Side-chain swaps in a minibinder against Arabidopsis actin-depolymerizing factor 12

Actin-depolymerizing factor 12 of Arabidopsis thaliana belongs to a family of proteins that promote actin filament turnover. The site considered here centres on its helix from Val95 to Arg110, with the preceding Arg94, the N-terminal segment and Gln37 nearby. All structures and outcomes below are computed, and none rests on a binding measurement.

The target sequence is: MANAASGMAVEDECKLKFLELKAKRNYRFIIFRIDGQQVVVEKLGSPQENYDDFTNYLPPNECRYAVYDFDFTTAENIQKSKIFFIAWSPDSSRVRMKMVYASSKDRFKRELDGIQVELQATDPSEMSLDIIKSRAL

The starting binder, three helices in 73 residues, is: QSDDDDEELLEIMRAGIEDFMEDKGLNPEEEEQLREAFRAFEEVIKREDEEDDREDAREAFELFLALMRRASQ

The two are predicted to dock like this:
């Protein structure tokens, strides 16, 4: 008796690429998109890309989920990283899609074990690098 | 855009909301507030010849989102 068709599914690649990011650190970020009734991988960011590159990939009028592997050094010179989950929901996106993303978010996040910080953003100023740094500390 | 597409999306939303409420262990008052906010959103989005960018649709979504965020704290 399966309930897999009731609600938003998660394509296997989403979990596999996220595990790859955690274990190998070979992606700076991953952008996910809801396609029909499932979440899929849309973009894999290389380790050479930075936060501005990441934010430039987010469409100004469509929702996305994303993860970003943020590397930083503490005041004590300890190198650390934190994996951010970012729910991108721009004001100009369709309201029904905003609701689909909002209502599907917790199920999707549970598939991504190891998210350390979550942000919700409706424009780039709500996910500025200053905000990212403050949430990492 | 079709009526069938809308109903499919609403069913997906409902399933996600029920899953969220179960996982967060909301009390009955919180559950009712969230369900009522979603019903209000449903009614707005289902109206014939209405676009989903109307102010009432945005207001219904924002209320729902605020309730969902509070429940996640």
């Amino acid at each position: 008796m399966a309930n897999a068709a009731s609600g938003m599914a998660v394509e296997d690649e989403c979990k596999l690429k996220f595990l790859e990011l955690k274990a190998k650190r070979n992606y700076r970020f991953i952008i996910f998109r809801i396609d029909g009734q499932q979440v899929v991988v849309e973009k894999l960011g290389s380790p050479q890309e930075n936060y501005d590159d990441f934010t430039n990939y987010l469409p100004p009028n469509e929702c996305r989920y994303a993860v970003y592997d943020f590397d930083f050094t503490t005041a004590e010179n300890i190198q650390k990283s934190k994996i951010f989950f970012i729910a991108w929901s721009p004001d100009s996106s369709r309201v029904r899609m905003k609701m689909v993303y909002a209502s599907s978010k917790d199920r999707f996040k549970r598939e991504l074990d190891g998210i350390q910080v979550e942000l919700q953003a409706t424009d780039p100023s709500e996910m500025s690098l200053d905000i990212i740094k403050s949430r990492a500390l | 855009q079709s009526d069938d597409d809308d109903e499919e999306l609403l069913e997906i939303m409902r399933a996600g909301i029920e899953d969220f409420m179960e996982d967060k262990g909301l009390n009955p008052e919180e559950e009712e507030q969230l369900r009522e906010a979603f019903r209000a959103f449903e009614e707005v989005i289902k109206r014939e010849d209405e676009e989903d960018d109307r102010e009432d649709a945005r207001e219904a979504f924002e209320l729902f989102l605020a309730l969902m965020r509070r429940a996640s704290q």

Each mutant is made from, and compared with, the best design so far. Swapped residues belong to the binder, and their contact partners to the target.

1. The first mutant has leucine in place of Ile12, which rests against the target's Gly7, Met8 and Gln37, and valine in place of Asp53, a loop residue grazing Ser93, Arg94 and Val95. Summary for the pair: a large predicted setback. The complex cannot be modelled with confidence, so there are no reliable new contacts to explain the loss or assign it to either swap.

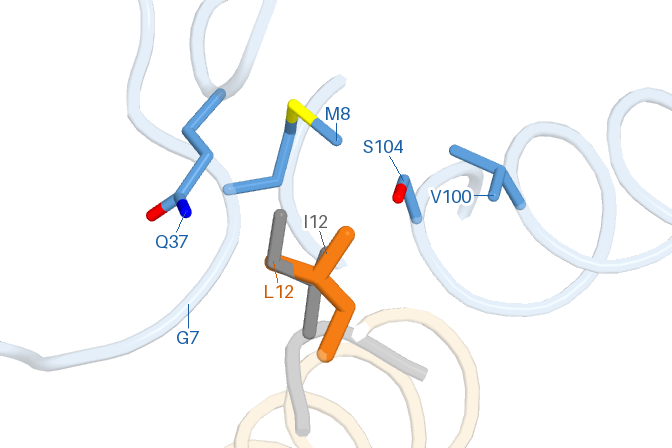
Leucine in place of Ile12 near Gly7, Met8, Gln37, Val100 and Ser104, with the old side chain gray, the new one orange and target residues blue. Only one of the repeated predictions is pictured each time, with dashes for its possible hydrogen bonds; the text goes by what most predictions agree on, which may be fewer bonds.

2. Tyrosine goes in place of Ala15, which skims Ser6, Gly7 and Arg107, and glutamine in place of Phe61, which lies against Val95, Lys98 and Met99. Together they seem to leave predicted affinity intact. Tyr15 spreads over Ala4 to Gly7 and Arg107 and hydrogen-bonds to the Ala5 backbone, while Gln61 keeps the old partners. A gain at one position may mask a loss at the other.

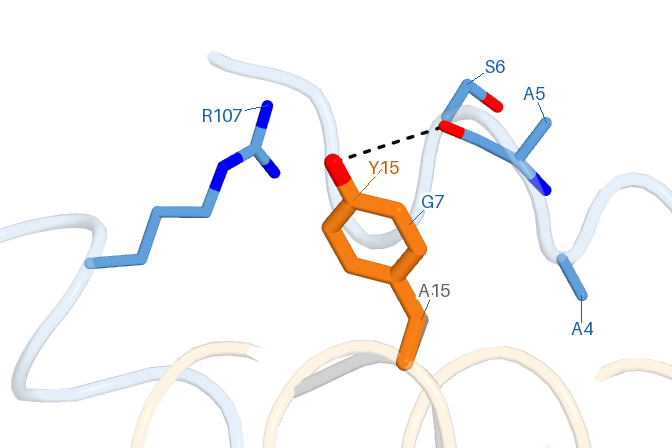
Tyrosine in place of Ala15, with the target's Ala4, Ala5, Ser6, Gly7 and Arg107.

3. Tyrosine stands in place of Phe41, which contacts Val95 and Met99, and asparagine in place of Ser72, which has no stable partner. This form of the binder is predicted to grip the target less tightly. Tyr41 keeps Met99 but loses Val95, and Asn72 remains unengaged. The added hydroxyl plausibly suits this nonpolar patch poorly.

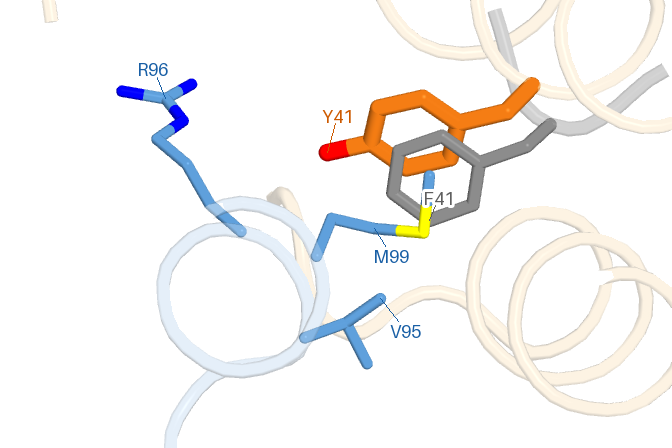
Tyrosine in place of Phe41, with the target's Val95, Arg96 and Met99.

4. Proline goes in place of Phe20, which leans on Asp106, and leucine in place of Arg58, which brushes Val95. With these swaps, the binder appears in the model to bind far less tightly. No trustworthy complex emerges. Proline lacks the amide hydrogen needed within a helix and may disrupt the first helix, although its effect is not isolated.

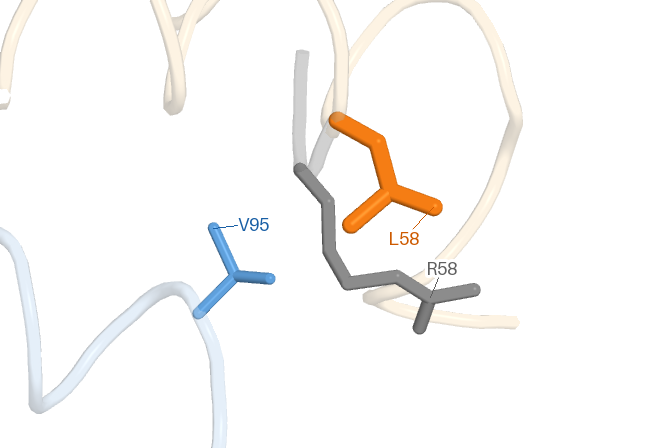
Leucine in place of Arg58, with the target's Val95.

5. This mutant carries proline in place of Glu11, which has no lasting target contact, and methionine in place of Phe64, which sits against Met99. The swaps are expected to leave it a stronger binder. Met64 retains Met99 and Pro11 grazes Ala5. Elsewhere, the binder's Asp53 gains a hydrogen bond to the Val95 backbone, and Asp6 settles against Arg96 as Leu9 leaves it. Flexible methionine may fit better, or proline may adjust the start of the helix. Both swaps are carried forward.

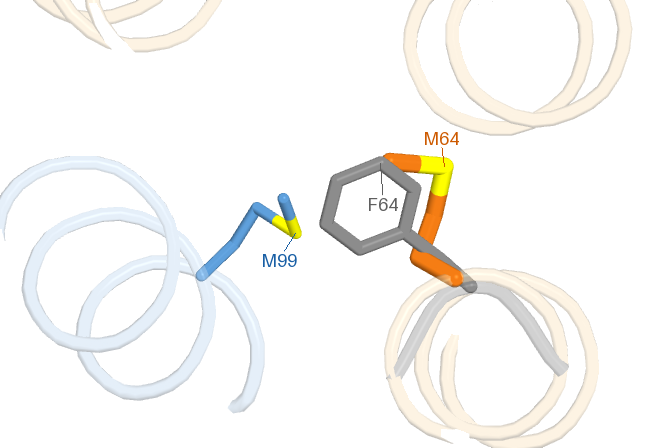
Methionine in place of Phe64, with the target's Met99.

6. Asparagine goes in place of Asp6, which forms salt bridges with Arg94 and Arg96, and phenylalanine in place of Asp19, now paired with Arg107. Summary for these swaps: a predicted improvement. Asn6 hydrogen-bonds to Arg96, as does the backbone of the binder's Ser2, and Phe19 lies across Asp106 and Arg107. Covering these side chains with a ring may be worth more than exposed salt bridges, though the credit cannot be divided. This mutant becomes the best design so far.

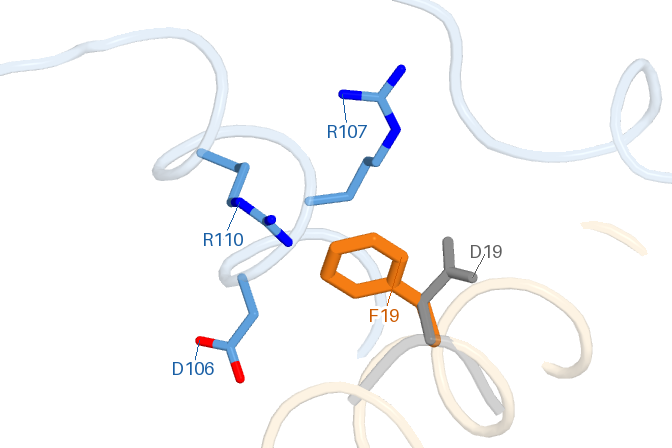
Phenylalanine in place of Asp19, with the target's Asp106, Arg107 and Arg110.

7. Isoleucine stands in place of Glu8, which just reaches Gln37, and methionine in place of Ile45, which rests on Arg96. The pair seems to leave computed affinity unchanged. Ile8 meets Gln37 more fully, and Met45 keeps Arg96 while adding a backbone hydrogen bond to it. These gains may be offset because the binder's Ser2 releases Arg96 and its Asp53 gives up a salt bridge with Arg94. Neither swap is kept.

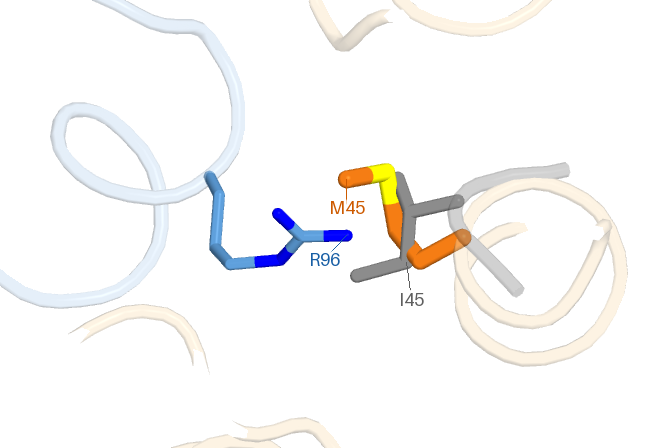
Methionine in place of Ile45, with the target's Arg96.

8. Glutamate goes in place of Asp5, which skims Arg96, and isoleucine in place of Met13, which touches Arg96, Met99 and Val100. This form is predicted to grip the target about as tightly. The longer Glu5 forms salt bridges with Arg94 and Arg96, while Ile13 keeps only Met99 and Val100. The binder's Asp53 loses its bridge to Arg94, suggesting an exchange of partners with little net gain.

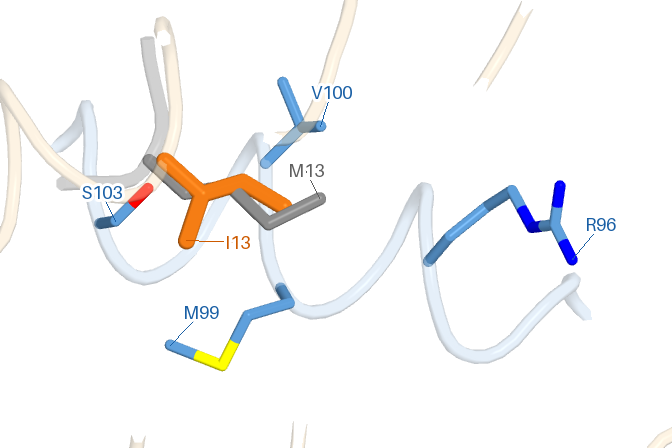
Isoleucine in place of Met13, with the target's Arg96, Met99, Val100 and Ser103.

9. Glutamate again stands in place of Asp5, at the edge of Arg96, now with leucine in place of Arg70, which has no regular partner. The binder appears, as modelled, to bind just as tightly. Leu70 stays unengaged, while Glu5 and the binder's Asp52 bridge to Arg94 and Arg96 and Asp53 loses Arg94. These arginines may already be adequately served by nearby acids.

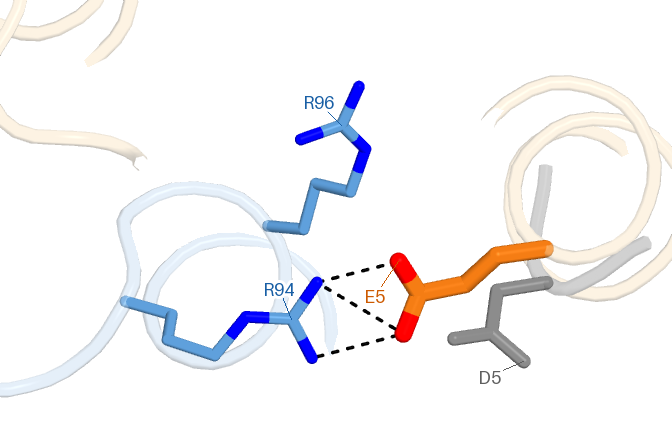
Glutamate in place of Asp5, with the target's Arg94 and Arg96.

10. Threonine goes in place of Ile12, against Gly7, Met8 and Gln37, and phenylalanine in place of Met13, against Arg96, Met99 and Val100. The swaps are expected to leave a much weaker binder. The binder shifts on the target, with Thr12 retaining only Met8 and Phe13 meeting Met99 and Ser103. A smaller polar residue beside a rigid ring probably spoils the fit of the first helix.

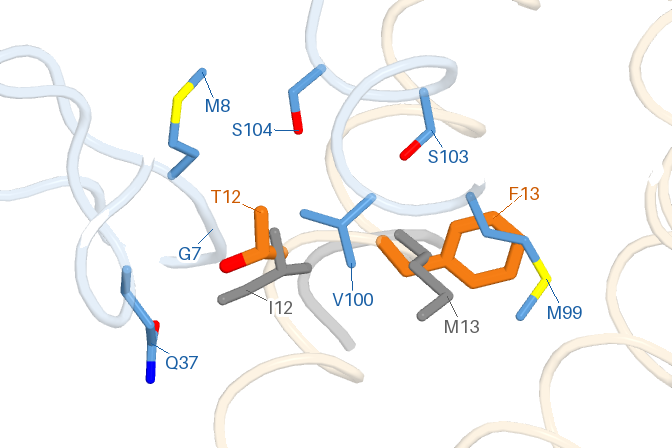
Threonine in place of Ile12 and phenylalanine in place of Met13, with the target's Gly7, Met8, Gln37, Met99, Val100, Ser103 and Ser104.

11. Valine stands in place of Ser2, whose backbone hydrogen-bonds to Arg96, and serine in place of Asp49, a loop residue without a consistent partner. Summary for the pair: a neutral change in the prediction. Val2 only grazes Arg96, while the Ser49 backbone bonds to Arg94. The bond from Ser2 thus seems dispensable, or readily replaced.

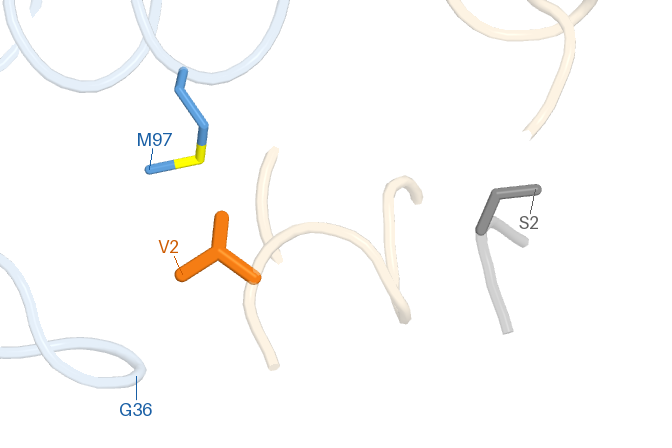
Valine in place of Ser2, with the old binder laid onto the new pose and the target's Gly36 and Met97 drawn.

12. Lysine goes in place of Ala57, which brushes Val95, and glutamine in place of Phe61, against Val95, Lys98 and Met99. They seem to diminish predicted affinity sharply. Both positions keep their partners, but the binder's Asp53 loses Arg94 and its hydrogen bond to Val95. Since Gln61 is tolerated in mutant 2, lysine may be disturbing the loop near this basic surface, although that earlier mutant has a different background and possible compensation from Tyr15.

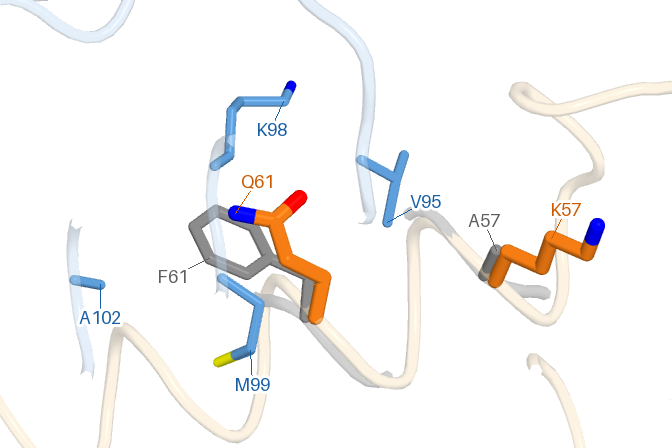
Glutamine in place of Phe61 and lysine in place of Ala57, with the target's Val95, Lys98, Met99 and Ala102.

13. Glutamine stands in place of Ile45, which rests on Arg96, and isoleucine in place of Phe61, which spans Val95, Lys98 and Met99. This form is predicted to grip the target far less tightly. Gln45 trades packing for a hydrogen bond to Arg96, and Ile61 reaches only Met99. The binder's Phe41 also loses Val95, and its Met13 loses Arg96, so the likely cost is thinner nonpolar coverage at the centre of the site.

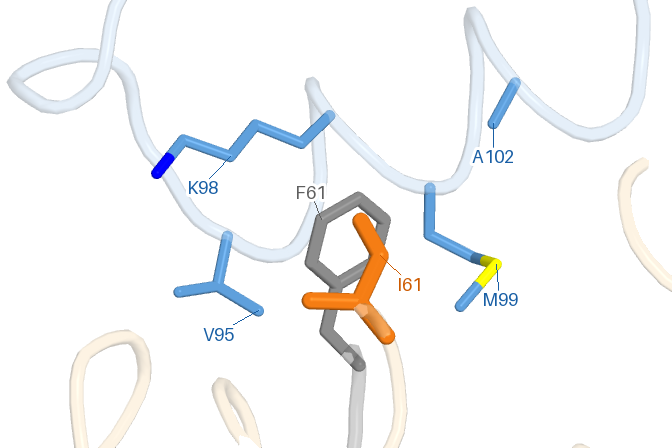
Isoleucine in place of Phe61, with the target's Val95, Lys98, Met99 and Ala102.

14. Tyrosine goes in place of Ile12, against Gly7, Met8 and Gln37, and lysine in place of Arg58, which now rests on Val95. With both, the binder appears to bind about as tightly in the model. Tyr12 keeps the old partners and adds Ala4, whereas Lys58 merely skims Val95. Position 12 evidently has room for a ring, but neither swap is adopted.

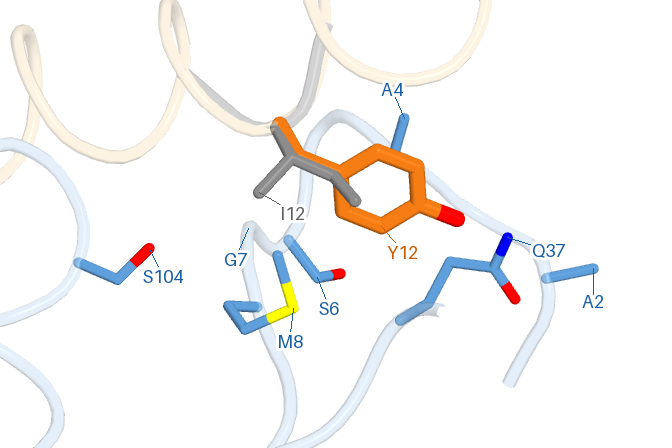
Tyrosine in place of Ile12, with the target's Ala2, Ala4, Ser6, Gly7, Met8, Gln37 and Ser104.

15. Serine stands in place of Ile12, with its partners Gly7, Met8 and Gln37, and tyrosine in place of Phe20, now only brushing Asp106. The swaps are expected to leave a weaker binder. Tyr20 meets Asp106 more fully, but Ser12 offers just a hydrogen bond to Gln37. As with threonine, lost coverage of the target's N-terminal segment is a plausible cause.

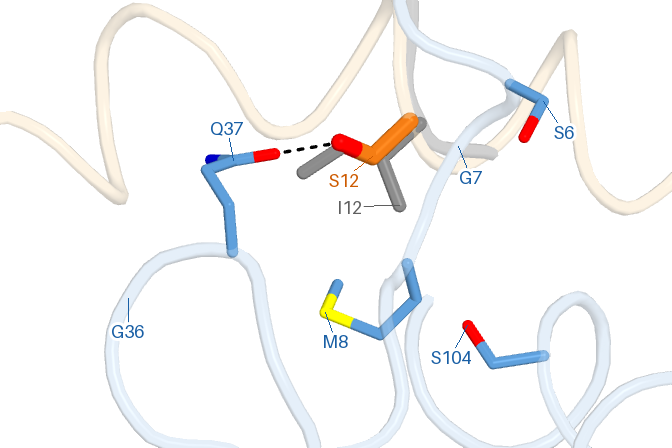
Serine in place of Ile12, with the target's Ser6, Gly7, Met8, Gly36, Gln37 and Ser104.

16. Glutamate goes in place of Phe19, which covers Asp106 and Arg107, and methionine in place of Phe20, at the edge of Asp106. Summary for the pair: a predicted setback. Glu19 forms salt bridges with Arg107 and Arg110 but leaves Asp106, which Met20 only grazes. The binder's Lys24 also loses its bridge to Asp106, and its Ile17 loses Ser103. Together with mutant 6, this suggests that a ring serves position 19 better than an acid.

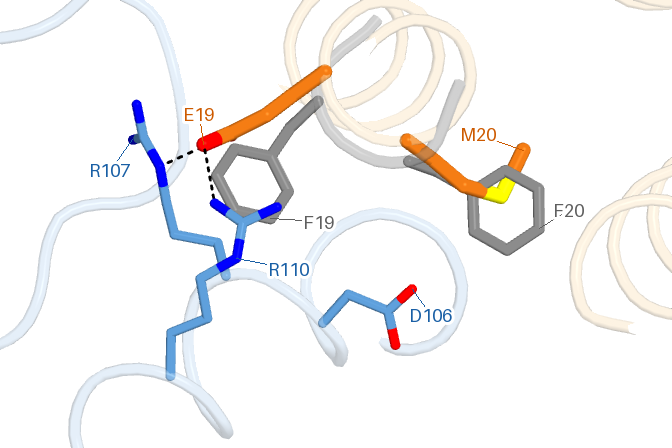
Glutamate in place of Phe19 and methionine in place of Phe20, with the target's Asp106, Arg107 and Arg110.

The best design overall is mutant 6, which carries Asn6, Pro11, Phe19 and Met64. Its interface is modelled with confidence, and it is predicted to bind better than the starting design.

Its sequence is: QSDDDNEELLPIMRAGIEFFMEDKGLNPEEEEQLREAFRAFEEVIKREDEEDDREDAREAFELMLALMRRASQ

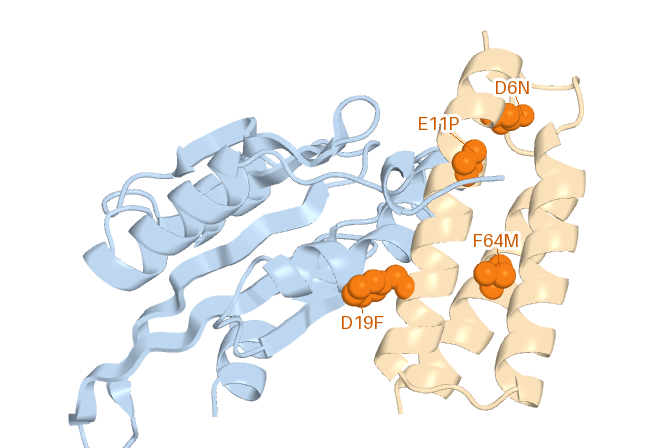
The final complex, with the target pale blue, the binder pale orange and side chains that differ from the start as orange spheres.

The predictions favor a nonpolar centre, with the binder's Phe41, Phe61 and Met64 covering the target's Val95 and Met99, and Leu9, Met13 and Ile45 lying along Arg96 and its neighbours. Methionine at 45 and isoleucine at 13 appear tolerable. Binder position 12 seems to want isoleucine or tyrosine against Gly7, Met8 and Gln37, and position 19 a ring over Asp106 and Arg107. Polar contacts frame this centre, with Asn6 at Arg96, Asp53 at Arg94 and the Val95 backbone, Asp23 at Arg110 and Lys24 at Asp106, but extra salt bridges bring no clear predicted gain. Since every swap is tested in a pair, the cautions are tentative: the predictions disfavor small polar residues at 12, rings at 13, proline at 20, tyrosine at 41, lysine at 57, and swaps that uncover Val95 or detach Asp53 from its backbone.